The antibody Fv described here covered a surface of β-strands and adjoining loops on a DUF3301 domain-containing protein from Pseudomonadota. That surface mixed hydrophobic valines and leucines with polar and charged residues, including several arginines.

Target sequence: MGSGGWELFGLVVLAGGAWLWLDSLKARDAGIAAARAACQSEDLQLLDDTVAISSLRLARNDDGRLLLRRVYDFEYSDTGDNRRHGSVVMLGHRVVVLNLGLRLVPPQRALH

Starting design: VH: QITLKESGPTLVKPTQTLTLTCTFSGFSLSSHDDIISWIRQPPGKALEWLASINSSDDKAYNPSLKSRLTVTKDTSKNQVVLTMTNMDPVDTATYYCARSDHLGFDYWGQGTLVTVSS VL: DIQMTQSPSSLSTSVGDRVTITCRASQDIVFLLAWYQQKPGKAPKLLIYDASSLQSGVASRFSGSGSGTDFTFTISSLQPEDVATYFCQQYYSYLFTFGQGTKLEIK

Structure prediction before any mutation:
């Protein structure tokens, strides 16, 4: 690889990293919004500071387009002083599955 | 490498209680999102989900069998235990434990055939 | 309780042929459906999740499609090692239910 090849390679890596970072922020925001809506509908408190990614893989949507499938773990409270585990599965920026403990909550659009 | 293995008796008499143990490795139920489930399959028939347990000790049971089923865990031993009371010949099946990370059951034990006969 | 109905119950076809299996849910399950392969004496193997997403390490000749209540599993070109029983499974509710299975054989 020539001198220009290394510079182009570096730019591609930085652009890919920036895209992944921005895409991850959008996915996280959509996942948090869905988890909050589900918790609110059941009088539960989402513990916002507990949201963390636990899985990242490639998957295809209904149209066959290749997207990132992300799982975000979170905690919520039903009494205000306990912690229970939940999770949300994202395909791109779309909620696929939302769990509160061992029950699936159907994905919903934002209520706004 | 994630593995699961079922252990317990292979022959049980009617009315007795079946106790099966799932021993797993390569993951811990102290980690988020890992769910261990018990699923059975009578010879030549469809799979039937029995019970599930996760790291937070949340439990779910098949409603048609709920009064007969108990699932517990021992995270220090990496074990999940299924107890099924009042066994009947129709409960003869291969019993599997399986792991799920939110959706499908991506890892299965080899299964153990439990025969219920007098 | 969500019932899963598969069609056909058995299928016999030739190597290289396209195989199609359908699964119908008794209510709308969005796309929360998995497909499994089970060979005799073995545990099931996950092939497809979320109706259309291929599990890691699964051959590309396997595919799935559908949403709502009607789902389709396809093998684009049947291979001899694909002789097995195939099941669908819904996870829209934690009362997990499986289809009755489709036994696939080679002529």
């Amino acid at each position: 690889m020539g001198s220009g090849g290394w510079e182009l390679f570096g730019l591609v890596v930085l652009a890919g990293g920036a895209w992944l970072w921005l895409d991850s922020l959008k996915a996280r925001d959509a996942g948090i919004a869905a988890a909050r809506a589900a918790c609110q509908s059941e009088d539960l408190q989402l513990l916002d500071d507990t949201v963390a990614i636990s899985s990242l893989r490639l998957a295809r949507n209904d149209d066959g387009r290749l997207l990132l499938r992300r799982v975000y773990d979170f905690e919520y409270s039903d009494t205000g002083d306990n912690r229970r585990h939940g999770s949300v599965v994202m395909l791109g920026h779309r909620v696929v599955v939302l769990n509160l403990g061992l029950r699936l909550v159907p994905p919903q659009r934002a209520l706004h | 490498q994630i593995t699961l293995k079922e252990s317990g008796p292979t022959l049980v008499k009617p009315t007795q209680t079946l106790t099966l143990t799932c021993t797993f490795s390569g993951f811990s139920l102290s980690s988020h999102d890992d769910i261990i489930s018990w699923i059975r399959q009578p010879p030549g028939k469809a799979l039937e989900w029995l019970a599930s347990i996760n790291s937070s000790d949340d439990k779910a049971y098949n409603p048609s069998l709920k009064s007969r089923l108990t699932v517990t865990k021992d995270t220090s031993k990496n074990q999940v235990v299924l107890t099924m009371t009042n066994m009947d010949p129709v409960d003869t099946a291969t019993y599997y434990c399986a792991r799920s990370d939110h959706l499908g059951f991506d890892y299965w034990g080899q299964g153990t055939l439990v025969t219920v006969s007098s | 309780d969500i019932q899963m109905t598969q069609s056909p119950s058995s299928l016999s076809t030739s190597v290289g042929d396209r195989v199609t299996i359908t699964c119908r849910a008794s209510q709308d399950i969005v796309f929360l459906l998995a497909w499994y392969q089970q060979k005799p004496g073995k545990a099931p193997k996950l092939l497809i999740y979320d109706a259309s997403s291929l599990q890691s390490g699964v051959a590309s000749r396997f595919s799935g499609s559908g949403s709502g209540t009607d789902f389709t599993f396809t093998i684009s070109s049947l291979q001899p090692e694909d002789v097995a029983t195939y099941f669908c499974q819904q996870y829209y509710s934690y009362l997990f239910t499986f289809g009755q299975g489709t036994k696939l054989e080679i002529k």

All structures and binding effects below were computed, and would need to be confirmed by experiment. Numbering is sequential along each chain and follows no antibody scheme.

## Heavy-chain N54D

Heavy-chain Asn54, in CDR-H2, rested against target Leu102. The N54D mutant ranked worse than the starting design and could not be placed reliably on the target. Aspartate is nearly the same size as asparagine, so the likely cost was a charge beside a hydrophobic side chain.

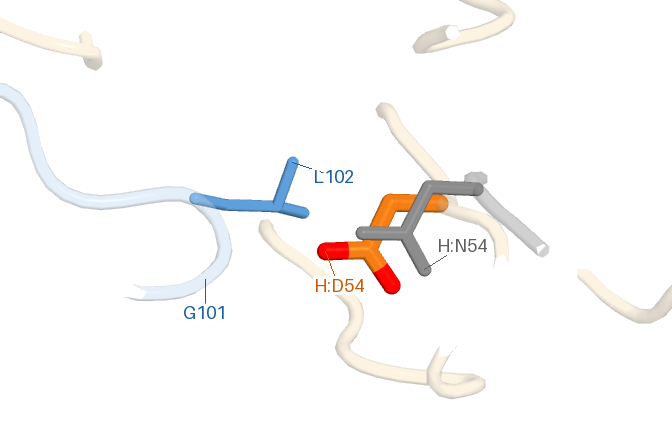
Heavy-chain N54D, with the old side chain in gray, the new one in orange, and target Gly101 and Leu102 in blue. Dashes in these pictures mark polar contacts in a single prediction; the discussion ignores those that don't recur across predictions.

## Light-chain S53N

Light-chain Ser53, in CDR-L2, hydrogen-bonded to the backbone of target Arg60. S53N ranked about level with the starting design and was not kept. Asparagine preserved that bond and added contact with target Ala59, perhaps offset by the loss of a hydrogen bond between heavy-chain His102 and target Ser87.

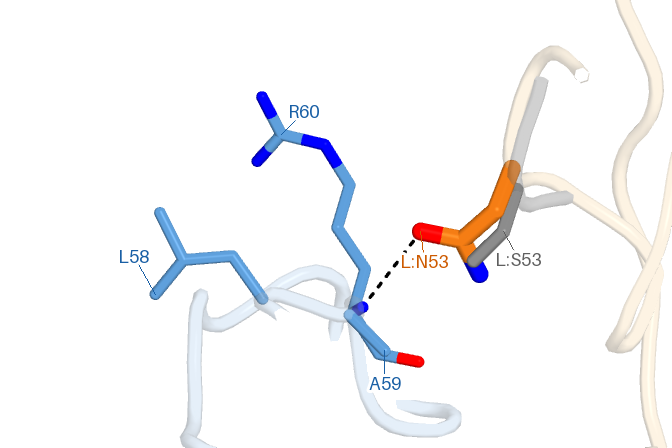
Light-chain S53N near target Ala59 and Arg60, with the old binder overlaid on the new pose.

## Light-chain S53D

S53D replaced the same serine, the partner of the target's Arg60 backbone, with an acid. This mutant underperformed in silico, and its binding mode was uncertain. Since asparagine had been tolerated, charge was a likelier cause than size.

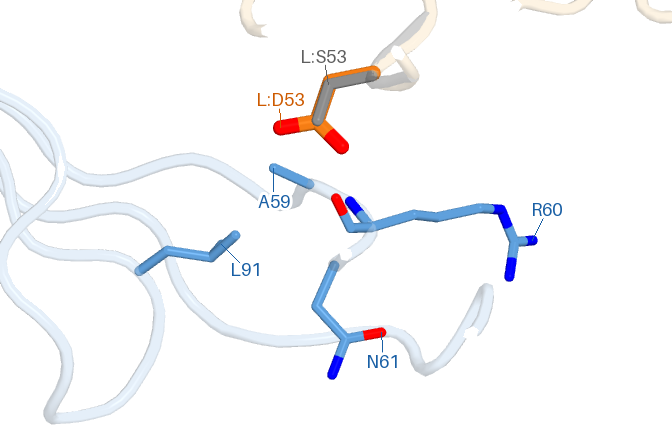
Light-chain S53D overlaid on the earlier design's pose, near target Ala59, Arg60 and Asn61.

## Light-chain Y94S

Light-chain Tyr94, in CDR-L3, hydrogen-bonded to target Asn99 and lay against it and target Leu102, Arg103 and Leu104. Y94S was expected to hurt binding. No dependable complex emerged, but serine was probably too small to cover this patch.

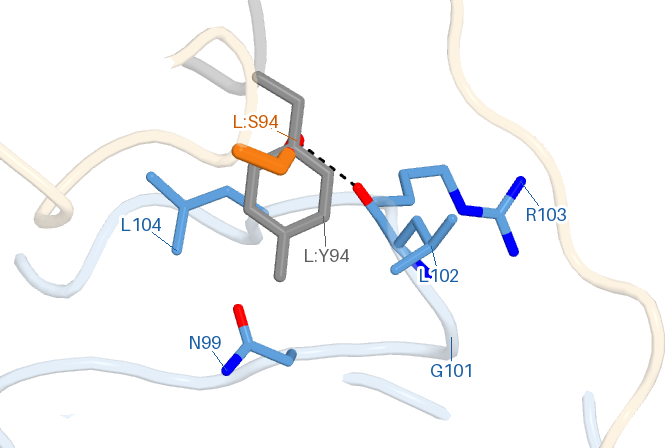
Light-chain Y94S beside target Asn99, Leu102, Arg103 and Leu104.

## Light-chain Y94N

Y94N put an amide in place of the ring that spanned target Asn99 and the neighboring loop. It ranked worse, again without a reliable placement. A somewhat longer polar side chain apparently could not replace the ring's nonpolar surface either.

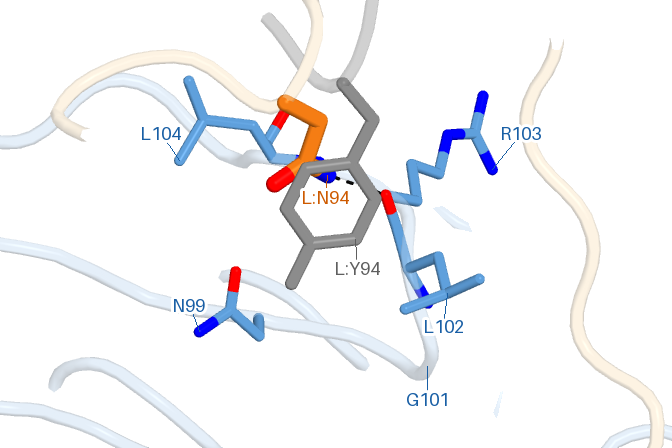
Light-chain Y94N with target Asn99 and the loop from Gly101 to Leu104.

## Light-chain F31I

Light-chain Phe31, in CDR-L1, contacted target Val96. F31I outperformed the starting design in silico and became the best design so far.

Isoleucine met target Leu91 instead, and light-chain Ser67 gained contact with target Asp62. Hydrogen bonds were lost from heavy-chain His102 to target Ser87 and from light-chain Tyr94 to target Asn99. The smaller, branched side chain may have let the Fv settle into a fit that outweighed those losses.

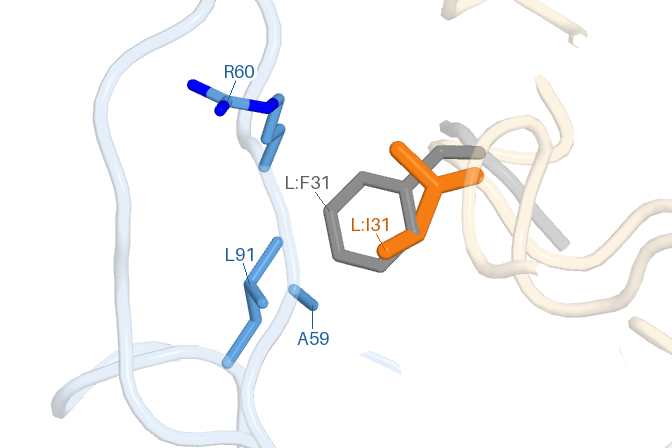
Light-chain F31I near target Ala59, Arg60 and Leu91, with the old binder overlaid on the new pose.

## Light-chain S93T

Light-chain Ser93, in CDR-L3, only grazed target Leu104. Adding S93T to the F31I design left the ranking essentially unchanged, and serine stayed. Threonine made equally little contact, suggesting that its extra methyl group had little to do.

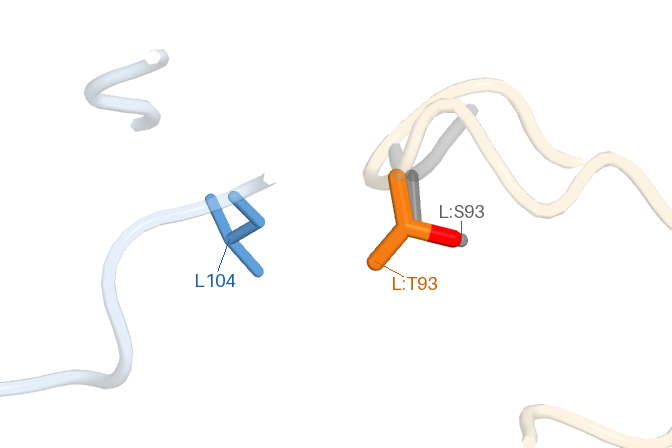
Light-chain S93T next to target Leu104.

## Heavy-chain H102F

Heavy-chain His102, in CDR-H3, touched target Val71 and made a backbone hydrogen bond to target Arg69. H102F ranked worse than the best design so far.

Phenylalanine lost both interactions and merely brushed target Arg69, His85, Ser87 and Asn99. Light-chain Tyr94 also shifted from target Asn99 toward Arg103 and Leu104. These largely polar surroundings probably suited histidine better than a nonpolar ring.

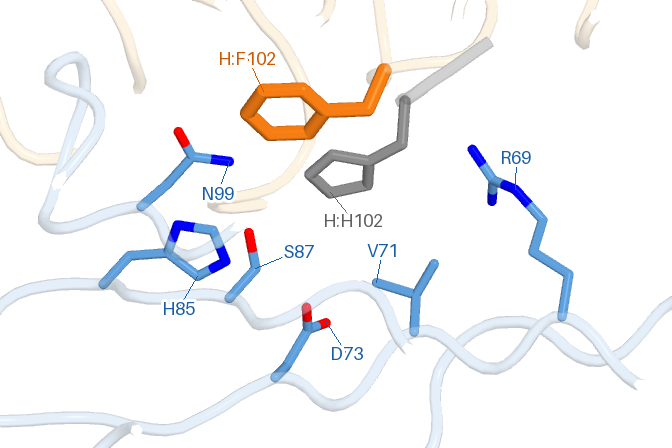
Heavy-chain H102F among target Arg69, Val71, His85, Ser87 and Asn99.

## Heavy-chain L103K

Heavy-chain Leu103, also in CDR-H3, leaned on target Arg57. L103K ranked far worse and gave no trustworthy pose. A positive charge near target Arg57 and Arg69 was probably repelled, whereas leucine could lie along an arginine's hydrocarbon stem.

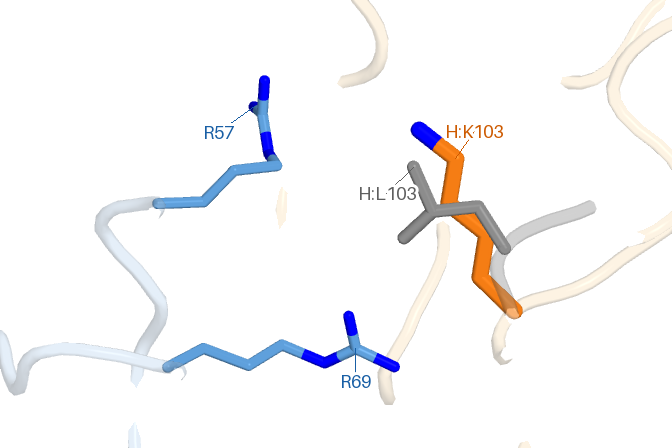
Heavy-chain L103K with target Arg57 and Arg69.

## Light-chain S93Y

S93Y placed a large ring where light-chain Ser93 had scarcely reached target Leu104. The substitution was expected to hurt binding. Tyrosine did pack against that leucine, and heavy-chain Leu103 gained contact with target Arg69, so the contacts did not explain the decline.

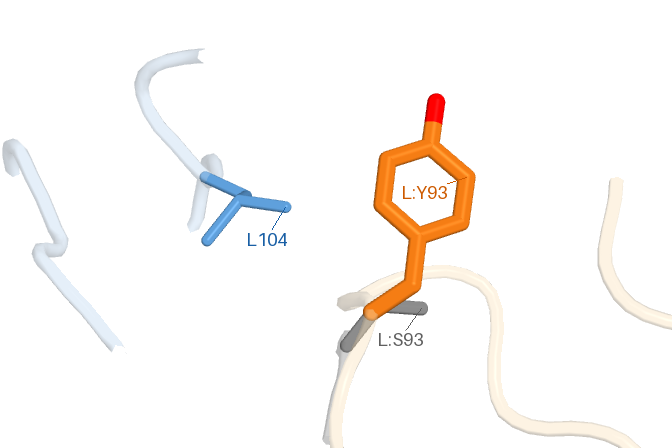
Light-chain S93Y next to target Leu104.

## Heavy-chain H32P

Heavy-chain His32, in CDR-H1, packed against and hydrogen-bonded to target Asp73 and His85. H32P ranked better and joined light-chain F31I in the best design so far.

Proline retained only the packing against target His85, so the contacts alone did not account for the gain. Because proline restricts the backbone, it may have steadied the loop in a useful shape.

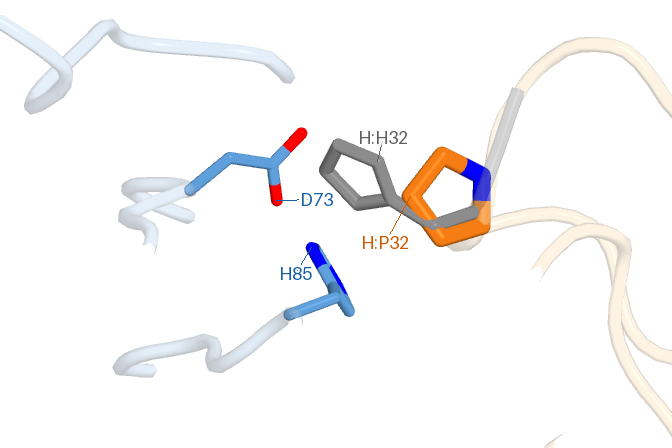
Heavy-chain H32P beside target Asp73 and His85.

## Heavy-chain D58Y

Heavy-chain Asp58, in CDR-H2, sat against target Gly101 and Leu102. D58Y underperformed badly in silico, leaving no credible pose. The ring may have crowded the target loop, and it ruled out the salt bridge to target Arg84 seen in the starting design.

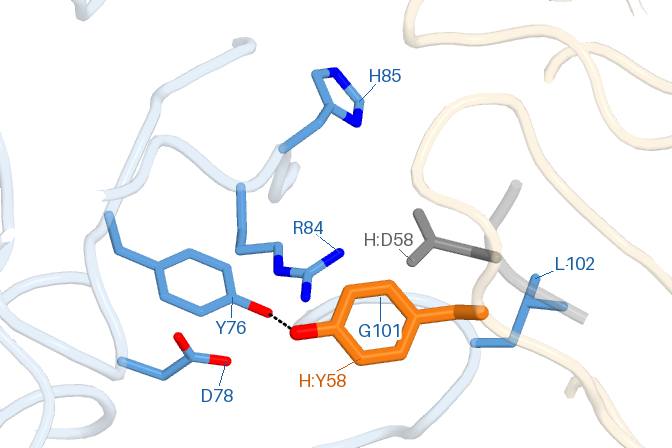
Heavy-chain D58Y near target Arg84, Gly101 and Leu102.

## Light-chain V30Y

Light-chain Val30, in CDR-L1, made a hydrophobic contact with target Val96. V30Y ranked worse than the best design so far.

Tyrosine kept that contact and reached target Asp62 and Arg94, while the heavy chain also gained contacts. However, light-chain Ile31 left target Leu91, and light-chain Tyr92 left target Val97. The added bulk may have displaced more valuable packing than it supplied.

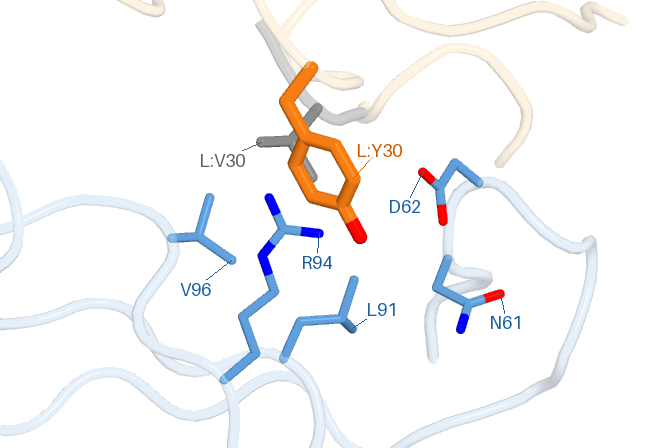
Light-chain V30Y among target Asp62, Leu91, Arg94 and Val96.

## Heavy-chain D33E

Heavy-chain Asp33, in CDR-H1, hydrogen-bonded to target Ser54 while lying near the like charge of target Asp73. D33E was expected to hurt binding. Glutamate lost the hydrogen bond but stayed near the target's acid, probably keeping the repulsion without its compensation.

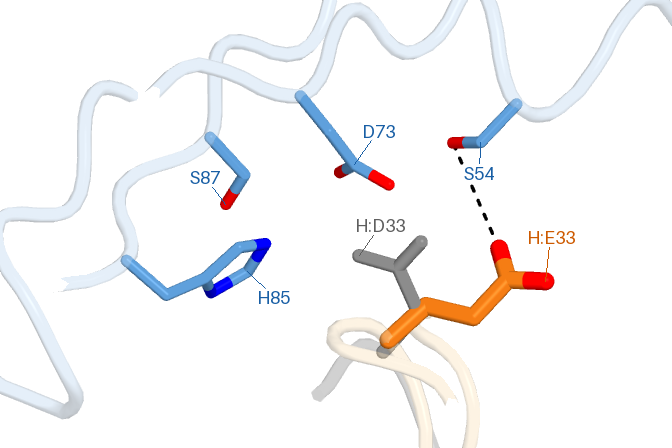
Heavy-chain D33E with target Ser54 and Asp73.

## Heavy-chain A60F

Heavy-chain Ala60, in CDR-H2, was tucked against target Leu102. A60F ranked far worse, and its position on the target could not be established. A space suited to a methyl group probably had no room for a phenyl ring.

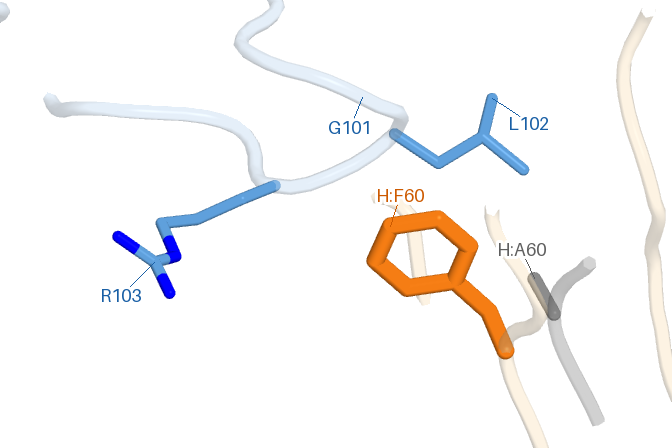
Heavy-chain A60F beside target Gly101, Leu102 and Arg103.

## Light-chain Y94L

In the best design so far, light-chain Tyr94 lay against target Asn99 and Leu102 without its original hydrogen bond. Y94L outperformed that design in silico and was kept.

Leucine held both contacts. Together with the serine and asparagine mutants, made in the starting background, this suggested that the position needed nonpolar bulk more than a polar group.

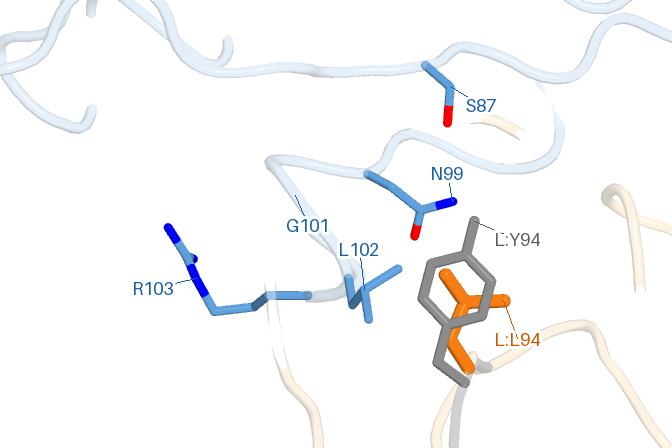
Light-chain Y94L near target Asn99 and Leu102.

## The resulting design

The best design overall combined heavy-chain H32P with light-chain F31I and Y94L. It ranked far better than the start, and its interface was predicted with moderate confidence.

Final sequence: VH: QITLKESGPTLVKPTQTLTLTCTFSGFSLSSPDDIISWIRQPPGKALEWLASINSSDDKAYNPSLKSRLTVTKDTSKNQVVLTMTNMDPVDTATYYCARSDHLGFDYWGQGTLVTVSS VL: DIQMTQSPSSLSTSVGDRVTITCRASQDIVILLAWYQQKPGKAPKLLIYDASSLQSGVASRFSGSGSGTDFTFTISSLQPEDVATYFCQQYYSLLFTFGQGTKLEIK

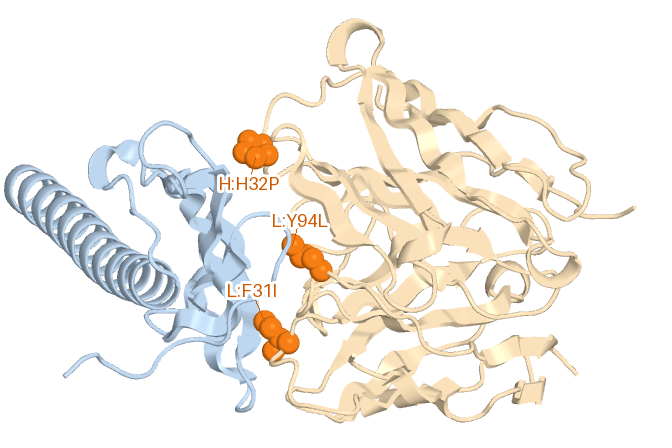
The final complex, with the target in pale blue, the binder in pale orange and the side chains that differ from the start as orange spheres.

## What the predictions favored

The predictions favored a close fit around target Leu102, supplied by heavy-chain Ile35, Asn54, Asp58 and Ala60 and light-chain Leu94. Here the heavy chain did best with a neutral residue at 54, a small one at 60 and an aspartate at 58 that could pair with target Arg84. Light-chain 94 preferred leucine to tyrosine, and tyrosine to small polar residues.

Over target Leu91, Val96 and Val97, the light chain fared better with branched aliphatic residues than with aromatic ones at 30 and 31, alongside its Tyr92. Target Arg57 was met by heavy-chain Leu103 and light-chain Tyr49, and target Arg69 by heavy-chain His102 and a salt bridge from light-chain Asp50. In CDR-H1, the models favored proline at 32, against target His85, and the shorter acid at 33, bonded to target Ser54.

The predictions argued against new negative charges at heavy-chain 54 or light-chain 53, a positive charge at heavy-chain 103 and a nonpolar ring at heavy-chain 102. They also disfavored large aromatics at heavy-chain 58 and 60 and light-chain 30 and 93, even where these added contacts.